Q: The target is a biotin attachment protein from Actinomycetes, possibly a single domain of it: MTDVLFPQMSDRPDATGVIVTWFVQSGETVAEDALIAEVALDKVDAEVLAPASGVITLVAAEDQEVPLGSVIATIA

The starting binder is a nanobody, numbered sequentially along its chain: QVQLQESGGGLVQPGGSLRLSCAASGSISGLDQMGWYRQPPGKQREWVATIYRSGPTFYADSVKGRFAISRDNAKNTVYLQMNDLKPEDTAVYYCNAIRDDVVSWGQGTQVTVSS

This is the structural model for those sequences.
């Protein structure tokens, strides 16, 4: 099982961001480096790529404020 | 790489309260964050709450106002106080800890809120 973390988009130690869009659904098979989400902090966007191949499970929802570095999905 | 053990789960009536504990095998003061996730029956794991090393706490919308995460560095333990429990809060609750992007997970504790 590989954890997908919200990317470090800020030097602030207690920063949060949001998942703008999930491009995949829980239960979907993804390839390593596939684009799986767009995330944002303040007015800056970033892409999240799958760190491994496997079946993804989304643990954080779109538009939910989440801590940077927290687990937002798992791939098995 | 810290080892984590959850405890404090059980059966509770709607409207009740439980306090979960997550005991770490070592000092938690050096971890970047600790958090709680839950897996409802037949569903996928979902995020519940996080506490940063510096102290700020964050919650999923579904639990905000009802749950409180806290920690005791002297006891190397993180807590989840769950109030006003609802049947939809029924799940296995997992704690995790993150240091330098390395994630450690506990084994889980069952919380059942019977309607």
């Amino acid at each position: 099982m590989t954890d997908v973390l919200f990317p470090q988009m800020s030097d602030r130690p207690d920063a949060t961001g949001v998942i703008v869009t999930w491009f995949v659904q829980s239960g979907e098979t993804v390839a390593e480096d596939a684009l799986i989400a767009e995330v944002a902090l303040d007015k800056v966007d970033a892409e999240v790529l799958a760190p491994a191949s496997g079946v993804i499970t989304l643990v954080a929802a779109e538009d939910q404020e989440v801590p940077l570095g927290s687990v937002i999905a798992t791939i098995a | 790489q810290v080892q984590l053990q959850e405890s404090g789960g059980g059966l509770v009536q709607p409207g009740g309260s439980l306090r979960l504990s997550c005991a770490a095998s070592g000092s938690i003061s050096g971890l970047d964050q600790m958090g709680w996730y839950r897996q409802p029956p037949g569903k996928q794991r979902e995020w519940v709450a996080t506490i940063y090393r510096s102290g700020p706490t964050f919650y999923a919308d579904s639990v905000k106002g009802r749950f409180a995460i806290s920690r005791d560095n002297a006891k190397n333990t993180v807590y989840l106080q769950m109030n006003d429990l609802k049947p939809e809060d029924t799940a296995v609750y997992y704690c995790n800890a993150i240091r330098d992007d390395v994630v450690s997970w506990g084994q889980g504790t069952q919380v059942t809120v019977s309607s």

How does it sit?

A: The structures and binding effects here are all computed predictions, not measurements. The nanobody's CDR2 covers the target's D14, T16 and P67, with Y52 hydrogen-bonding to the target backbone at A15 and L68. CDR1 also bonds to L68, and CDR3 lies over the target's D3, L5 and V71. From the binder's framework, Y37 meets the target's V59 and V71, W47 meets Q64, V66 and P67, and W105 meets D3 and V71.

Q: The first candidate is T50W/F58N/N96D. In CDR2, T50 rests on the target's P67 and F58 on D14, T16 and P67, while N96 in CDR3 grazes V71. What is the expected affinity change?

A: A large decrease, with no reliable binding arrangement predicted. Tryptophan may crowd the target's P67, and asparagine gives up an aromatic face, but the three effects can't be separated.

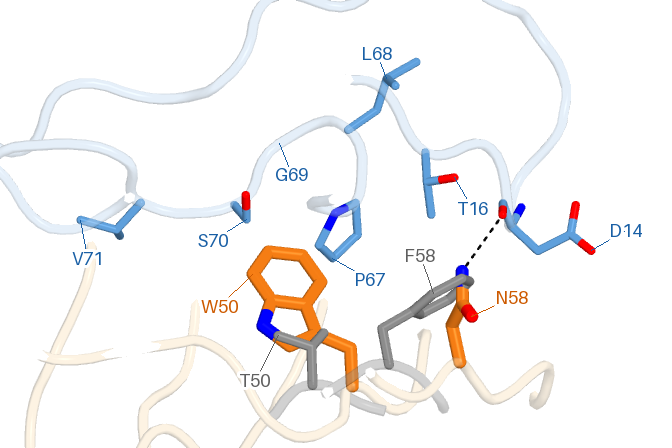
T50W and F58N near the target's D14, T16 and P67, with old side chains gray, new ones orange and target residues blue. Throughout, dashed lines are the polar contacts of just the one model drawn; only those that persist from model to model count as bonds in the text.

Q: Q33 in CDR1 bonds to the target's L68 backbone. In CDR3, I98 skims G69, S70 and V71, and R99 makes no lasting contact. Is binding diminished in Q33N/I98V/R99I?

A: Yes, it is predicted to fall sharply, and the complex becomes uncertain. The shorter asparagine may not reach the target backbone, though the other mutations could contribute.

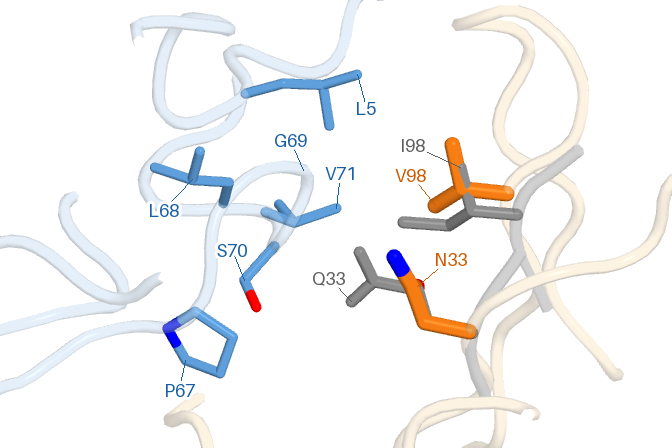
Q33N and I98V beside the target's L5 and P67 through V71.

Q: P56 in CDR2 lies against the target's D14, N96 grazes V71, and V103 in CDR3 touches D3, L5 and V71. Does P56E/N96K/V103I hurt binding?

A: Yes, it is predicted to hurt, and the binder can't be placed reliably. Glutamate could repel the target's D14, or the larger side chains could crowd V71.

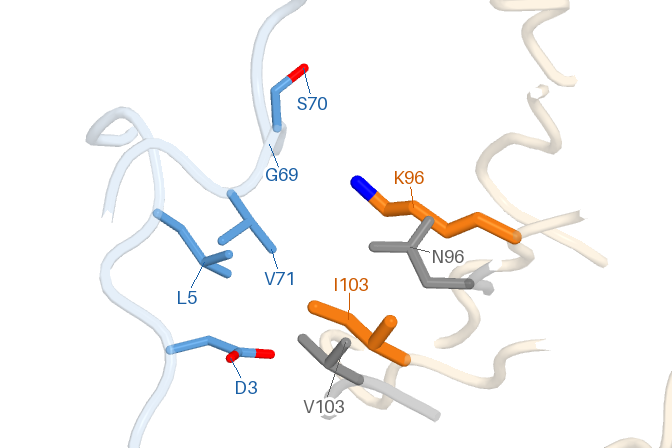
V103I and N96K near the target's D3, L5 and V71.

Q: Y52 lies against the target's D14 and P67 while bonding to the A15 and L68 backbone. How would Y52Q change engagement?

A: It weakens predicted engagement and leaves no dependable pose. Glutamine can hydrogen-bond, but probably can't replace a rigid ring bridging two target loops.

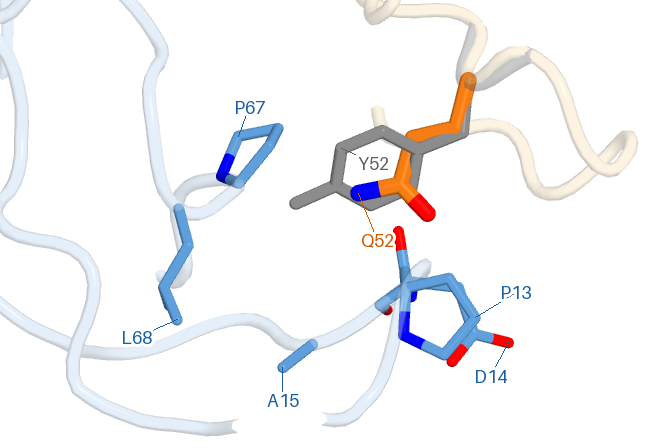
Y52Q, laid onto the earlier design's pose, among the target's P13, D14, A15, P67 and L68.

Q: I98 skims the target's G69, S70 and V71, and V103 touches D3, L5 and V71. Is binding preserved in I98V/V103A?

A: Preserved and greatly improved in the prediction, so this becomes the running best. V98 brushes the target's L5 and G69, A103 keeps only D3, and the binder's D101 eases off L5. Elsewhere, Q33 gains contact with the target's G69, and framework Q44 bonds to S26. A slimmer CDR3 may let the whole binder settle better, though neither mutation can claim the credit alone.

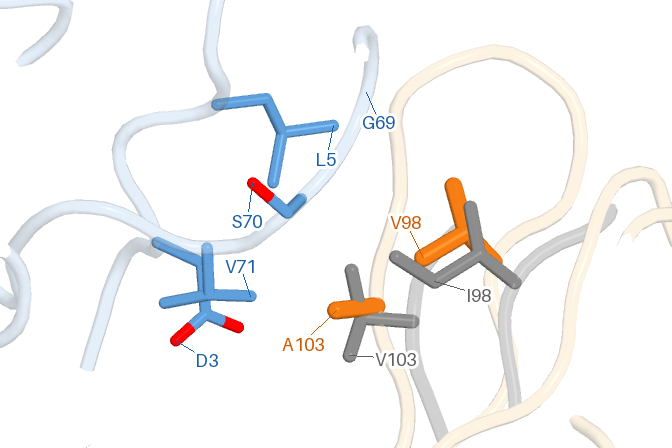
V103A and I98V near the target's D3, L5, G69 and V71.

Q: S54 in CDR2 just reaches the target's P13, and F58 covers D14, T16 and P67. Is S54R/F58Y likely to make the binder stickier?

A: No, it is predicted to be far less sticky, with no trustworthy pose. Either the long arginine or the added hydroxyl might be hard to accommodate.

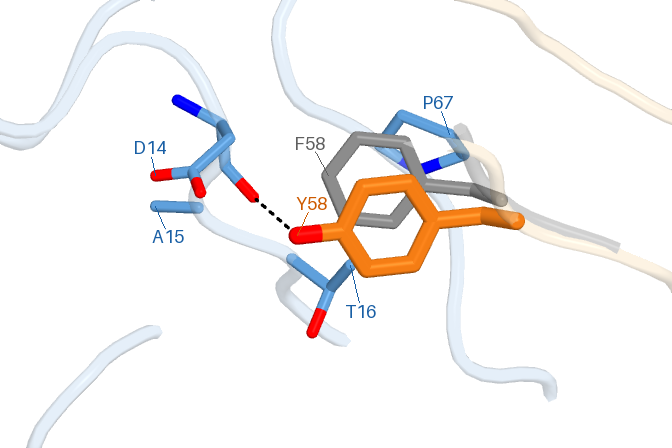
F58Y beside the target's D14, A15, T16 and P67.

Q: G30 in CDR1 has no regular contact with the target. What is the expected affinity change for G30S?

A: None to speak of, and the running best stays. Serine also remains off the interface, which probably explains it.

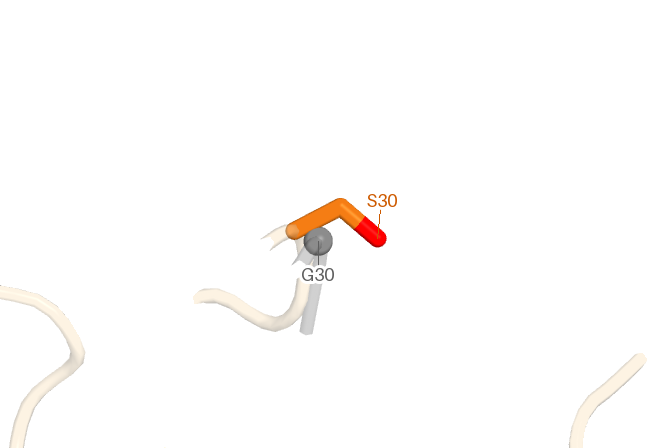
G30S, with no target residue close enough to draw.

Q: Q33 now meets the target's L68 backbone and G69, F58 covers D14, T16 and P67, and D101 in CDR3 brushes L5. Is binding diminished in Q33E/F58I/D101N?

A: Yes, heavily, as modelled. E33 keeps the target's G69 but loses the backbone bond, perhaps because glutamate cannot donate one. I58 holds T16 and P67 but loses D14, while N101 only brushes L5 and Q8. Either lost contact could matter.

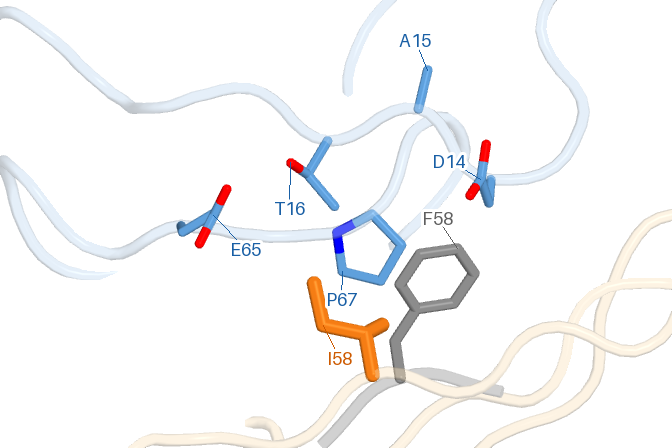
F58I near the target's D14, T16, E65 and P67.

Q: In the running best, G30 and M34 in CDR1 and P56 in CDR2 all lack consistent target contact. Does G30S/M34V/P56S hurt binding?

A: No, it is predicted to help, and all three mutations carry forward. S56 touches and hydrogen-bonds to the target's D14, while the binder's F58 slips off P67. S30 and V34 stay off the interface. A small hydroxyl suits aspartate, and G30S alone was neutral, so P56S is a plausible cause, but M34V may contribute.

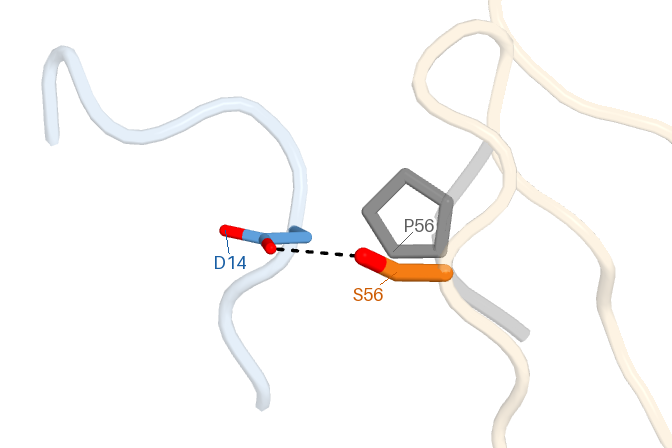
P56S next to the target's D14.

Q: Q33 meets the target's L68 backbone and G69, S54 now grazes D14, and F58 covers D14 and T16. How would Q33H/S54T/F58Y change engagement?

A: It weakens predicted engagement. H33 moves its backbone bond from the target's L68 to G69, T54 bonds to D14, and Y58 bonds to the D14 backbone. Extra hydrogen bonds may not repay the cost of taking polar groups out of water.

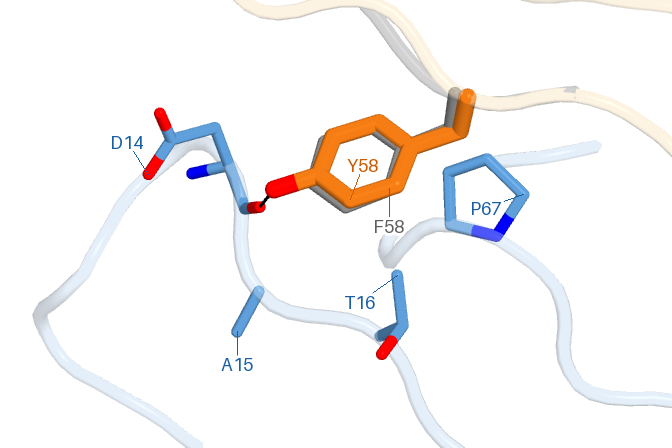
F58Y against the target's D14, A15, T16 and P67.

Q: T50 rests on the target's P67, S56 bonds to D14, and N96 grazes V71. Is binding preserved in T50S/S56I/N96D?

A: No, predicted binding is much reduced, and the pose is unresolved. Isoleucine can't bond to the target's D14, serine offers P67 less surface, and aspartate brings charge near the nonpolar V71. Any of these could be responsible.

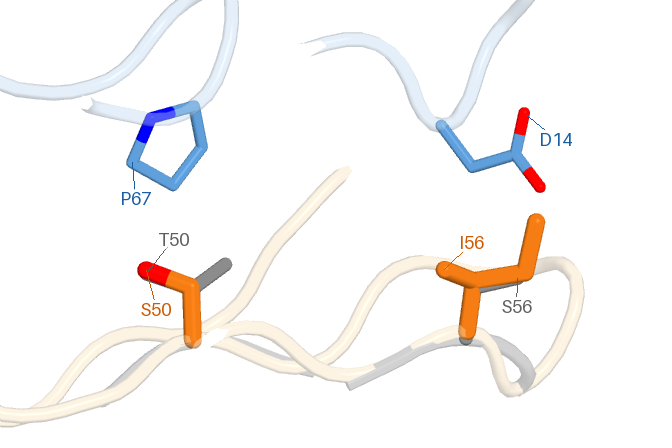
S56I and T50S, laid onto the earlier design's pose, near the target's D14 and P67.

Q: F58 covers the target's D14 and T16. Is F58Y by itself likely to make the binder stickier?

A: No, it is expected to be far less sticky. Tyrosine keeps both contacts and adds a bond to the target's D14 backbone, so the contacts don't explain the drop. F58Y may account for the losses in the earlier combinations containing it, although Q33H/S54T seems to soften the damage.

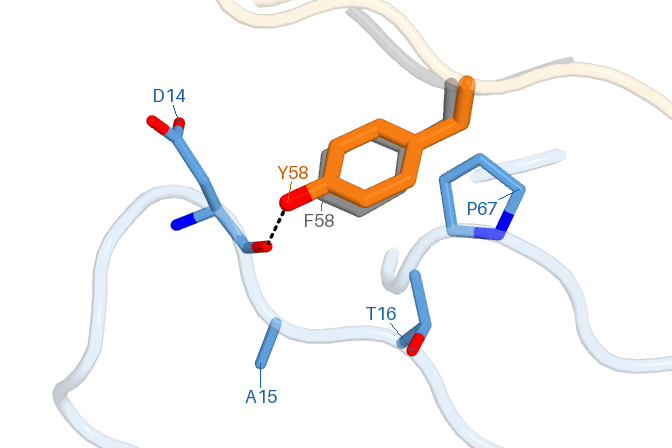
F58Y alone, beside the target's D14, A15, T16 and P67.

Q: T50 rests on the target's P67, and D101 brushes L5 and Q8. What is the expected affinity change for T50D/D101E?

A: A large decrease. Both new residues keep those contacts, and the binder's F58 regains P67, but Y52 loses its bond to the target's A15 backbone. A charge against proline's nonpolar ring may unsettle CDR2, though D101E can't be ruled out.

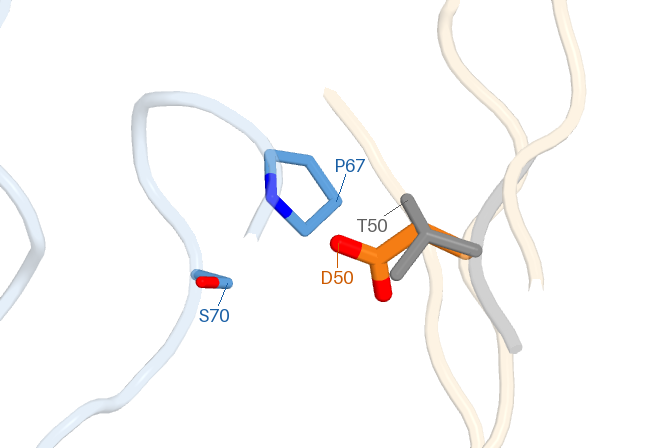
T50D near the target's P67 and S70.

Q: Q33 meets the target's L68 backbone and G69, and T50 rests on P67. Is binding diminished in Q33Y/T50K?

A: Yes, the predicted loss is large, and no convincing complex emerges. Both replacements are bigger and may crowd this target loop, and lysine could also bury a charge.

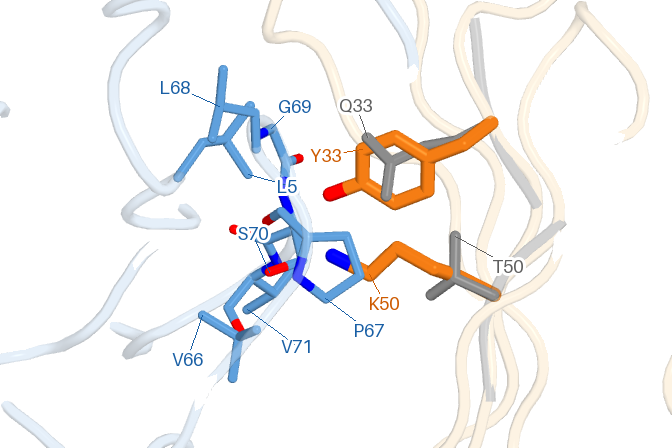
Q33Y and T50K, laid onto the earlier design's pose, along the target's V66 through V71.

Q: T57 in the binder's CDR2 makes no persistent target contact. Does T57I hurt binding?

A: No, it is predicted to help, and it joins the running best. I57 stays off the target too, but neighboring F58 gains contact with the target's A15. The benefit is probably indirect, perhaps through the way isoleucine sets the local backbone.

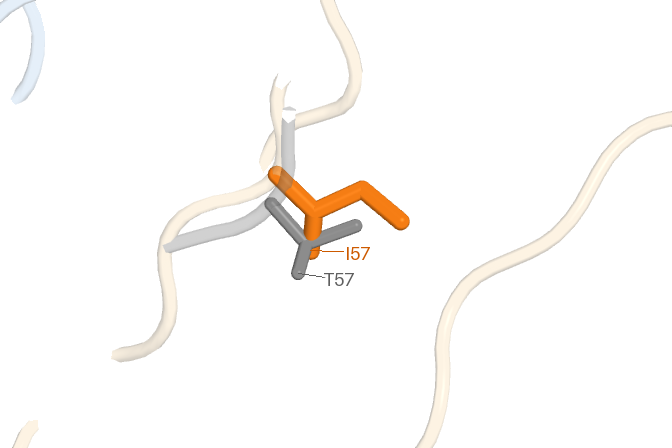
T57I, with no target residue near enough to show.

Q: F58 now covers the target's D14, A15 and T16. How would F58I change engagement?

A: It greatly weakens predicted engagement. I58 touches the target's T16 and P67 but leaves D14 and A15. The binder also loses Q33's contact with G69 and the bonds that Y52 and S54 had formed with the P13 backbone and D14. The flat ring seems to support its neighbors in a way a branched side chain can't.

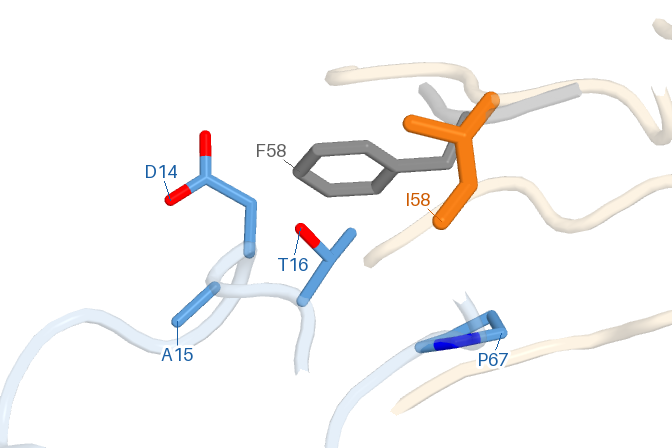
F58I near the target's D14, A15, T16 and P67.

Q: Which design is best overall?

A: The one carrying G30S/M34V/P56S/T57I/I98V/V103A, which has a confidently modelled interface and is predicted to bind far better than the start: QVQLQESGGGLVQPGGSLRLSCAASGSISSLDQVGWYRQPPGKQREWVATIYRSGSIFYADSVKGRFAISRDNAKNTVYLQMNDLKPEDTAVYYCNAVRDDVASWGQGTQVTVSS

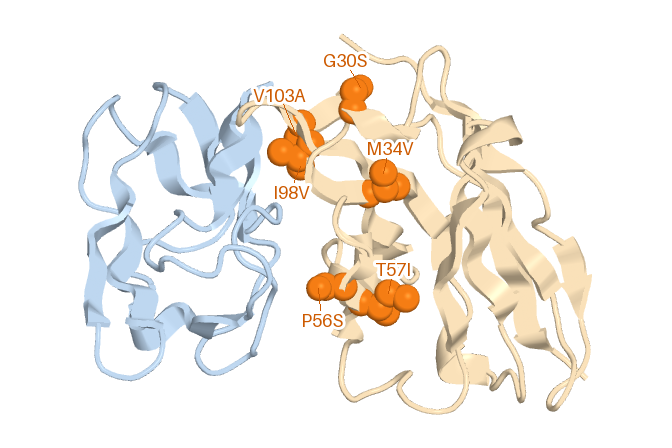
The final complex, with the target pale blue, the binder pale orange and side chains that differ from the start as orange spheres.

Q: What does this target want from a binder?

A: The predictions favor aromatic rings and small hydroxyls around the target's P13 to T16 loop. The binder's Y52 bridges that loop to P67 and L68, F58 covers D14 through T16, and S54 and S56 bond to D14. Glutamine at 52 and tyrosine or isoleucine at 58 are each disfavored on their own. Just behind this surface, isoleucine is preferred to threonine at 57.

Along the target's P67 to G69, the predictions favor keeping the binder's compact, neutral T50 and the hydrogen-bond donor Q33. Every candidate changing these, or N96, fares worse, though always with other mutations present. Near the target's D3 and L5, the smaller pair V98 and A103 is preferred. The binder's framework completes the interface, with Y37, W47 and W105 covering the target's V59, V66, P67 and V71, and Q44 bonding to S26 and the L58 backbone.

The predictions argue against adding bulk or charge beside the target's P67 and V71, and against assuming that an extra hydrogen bond means tighter binding.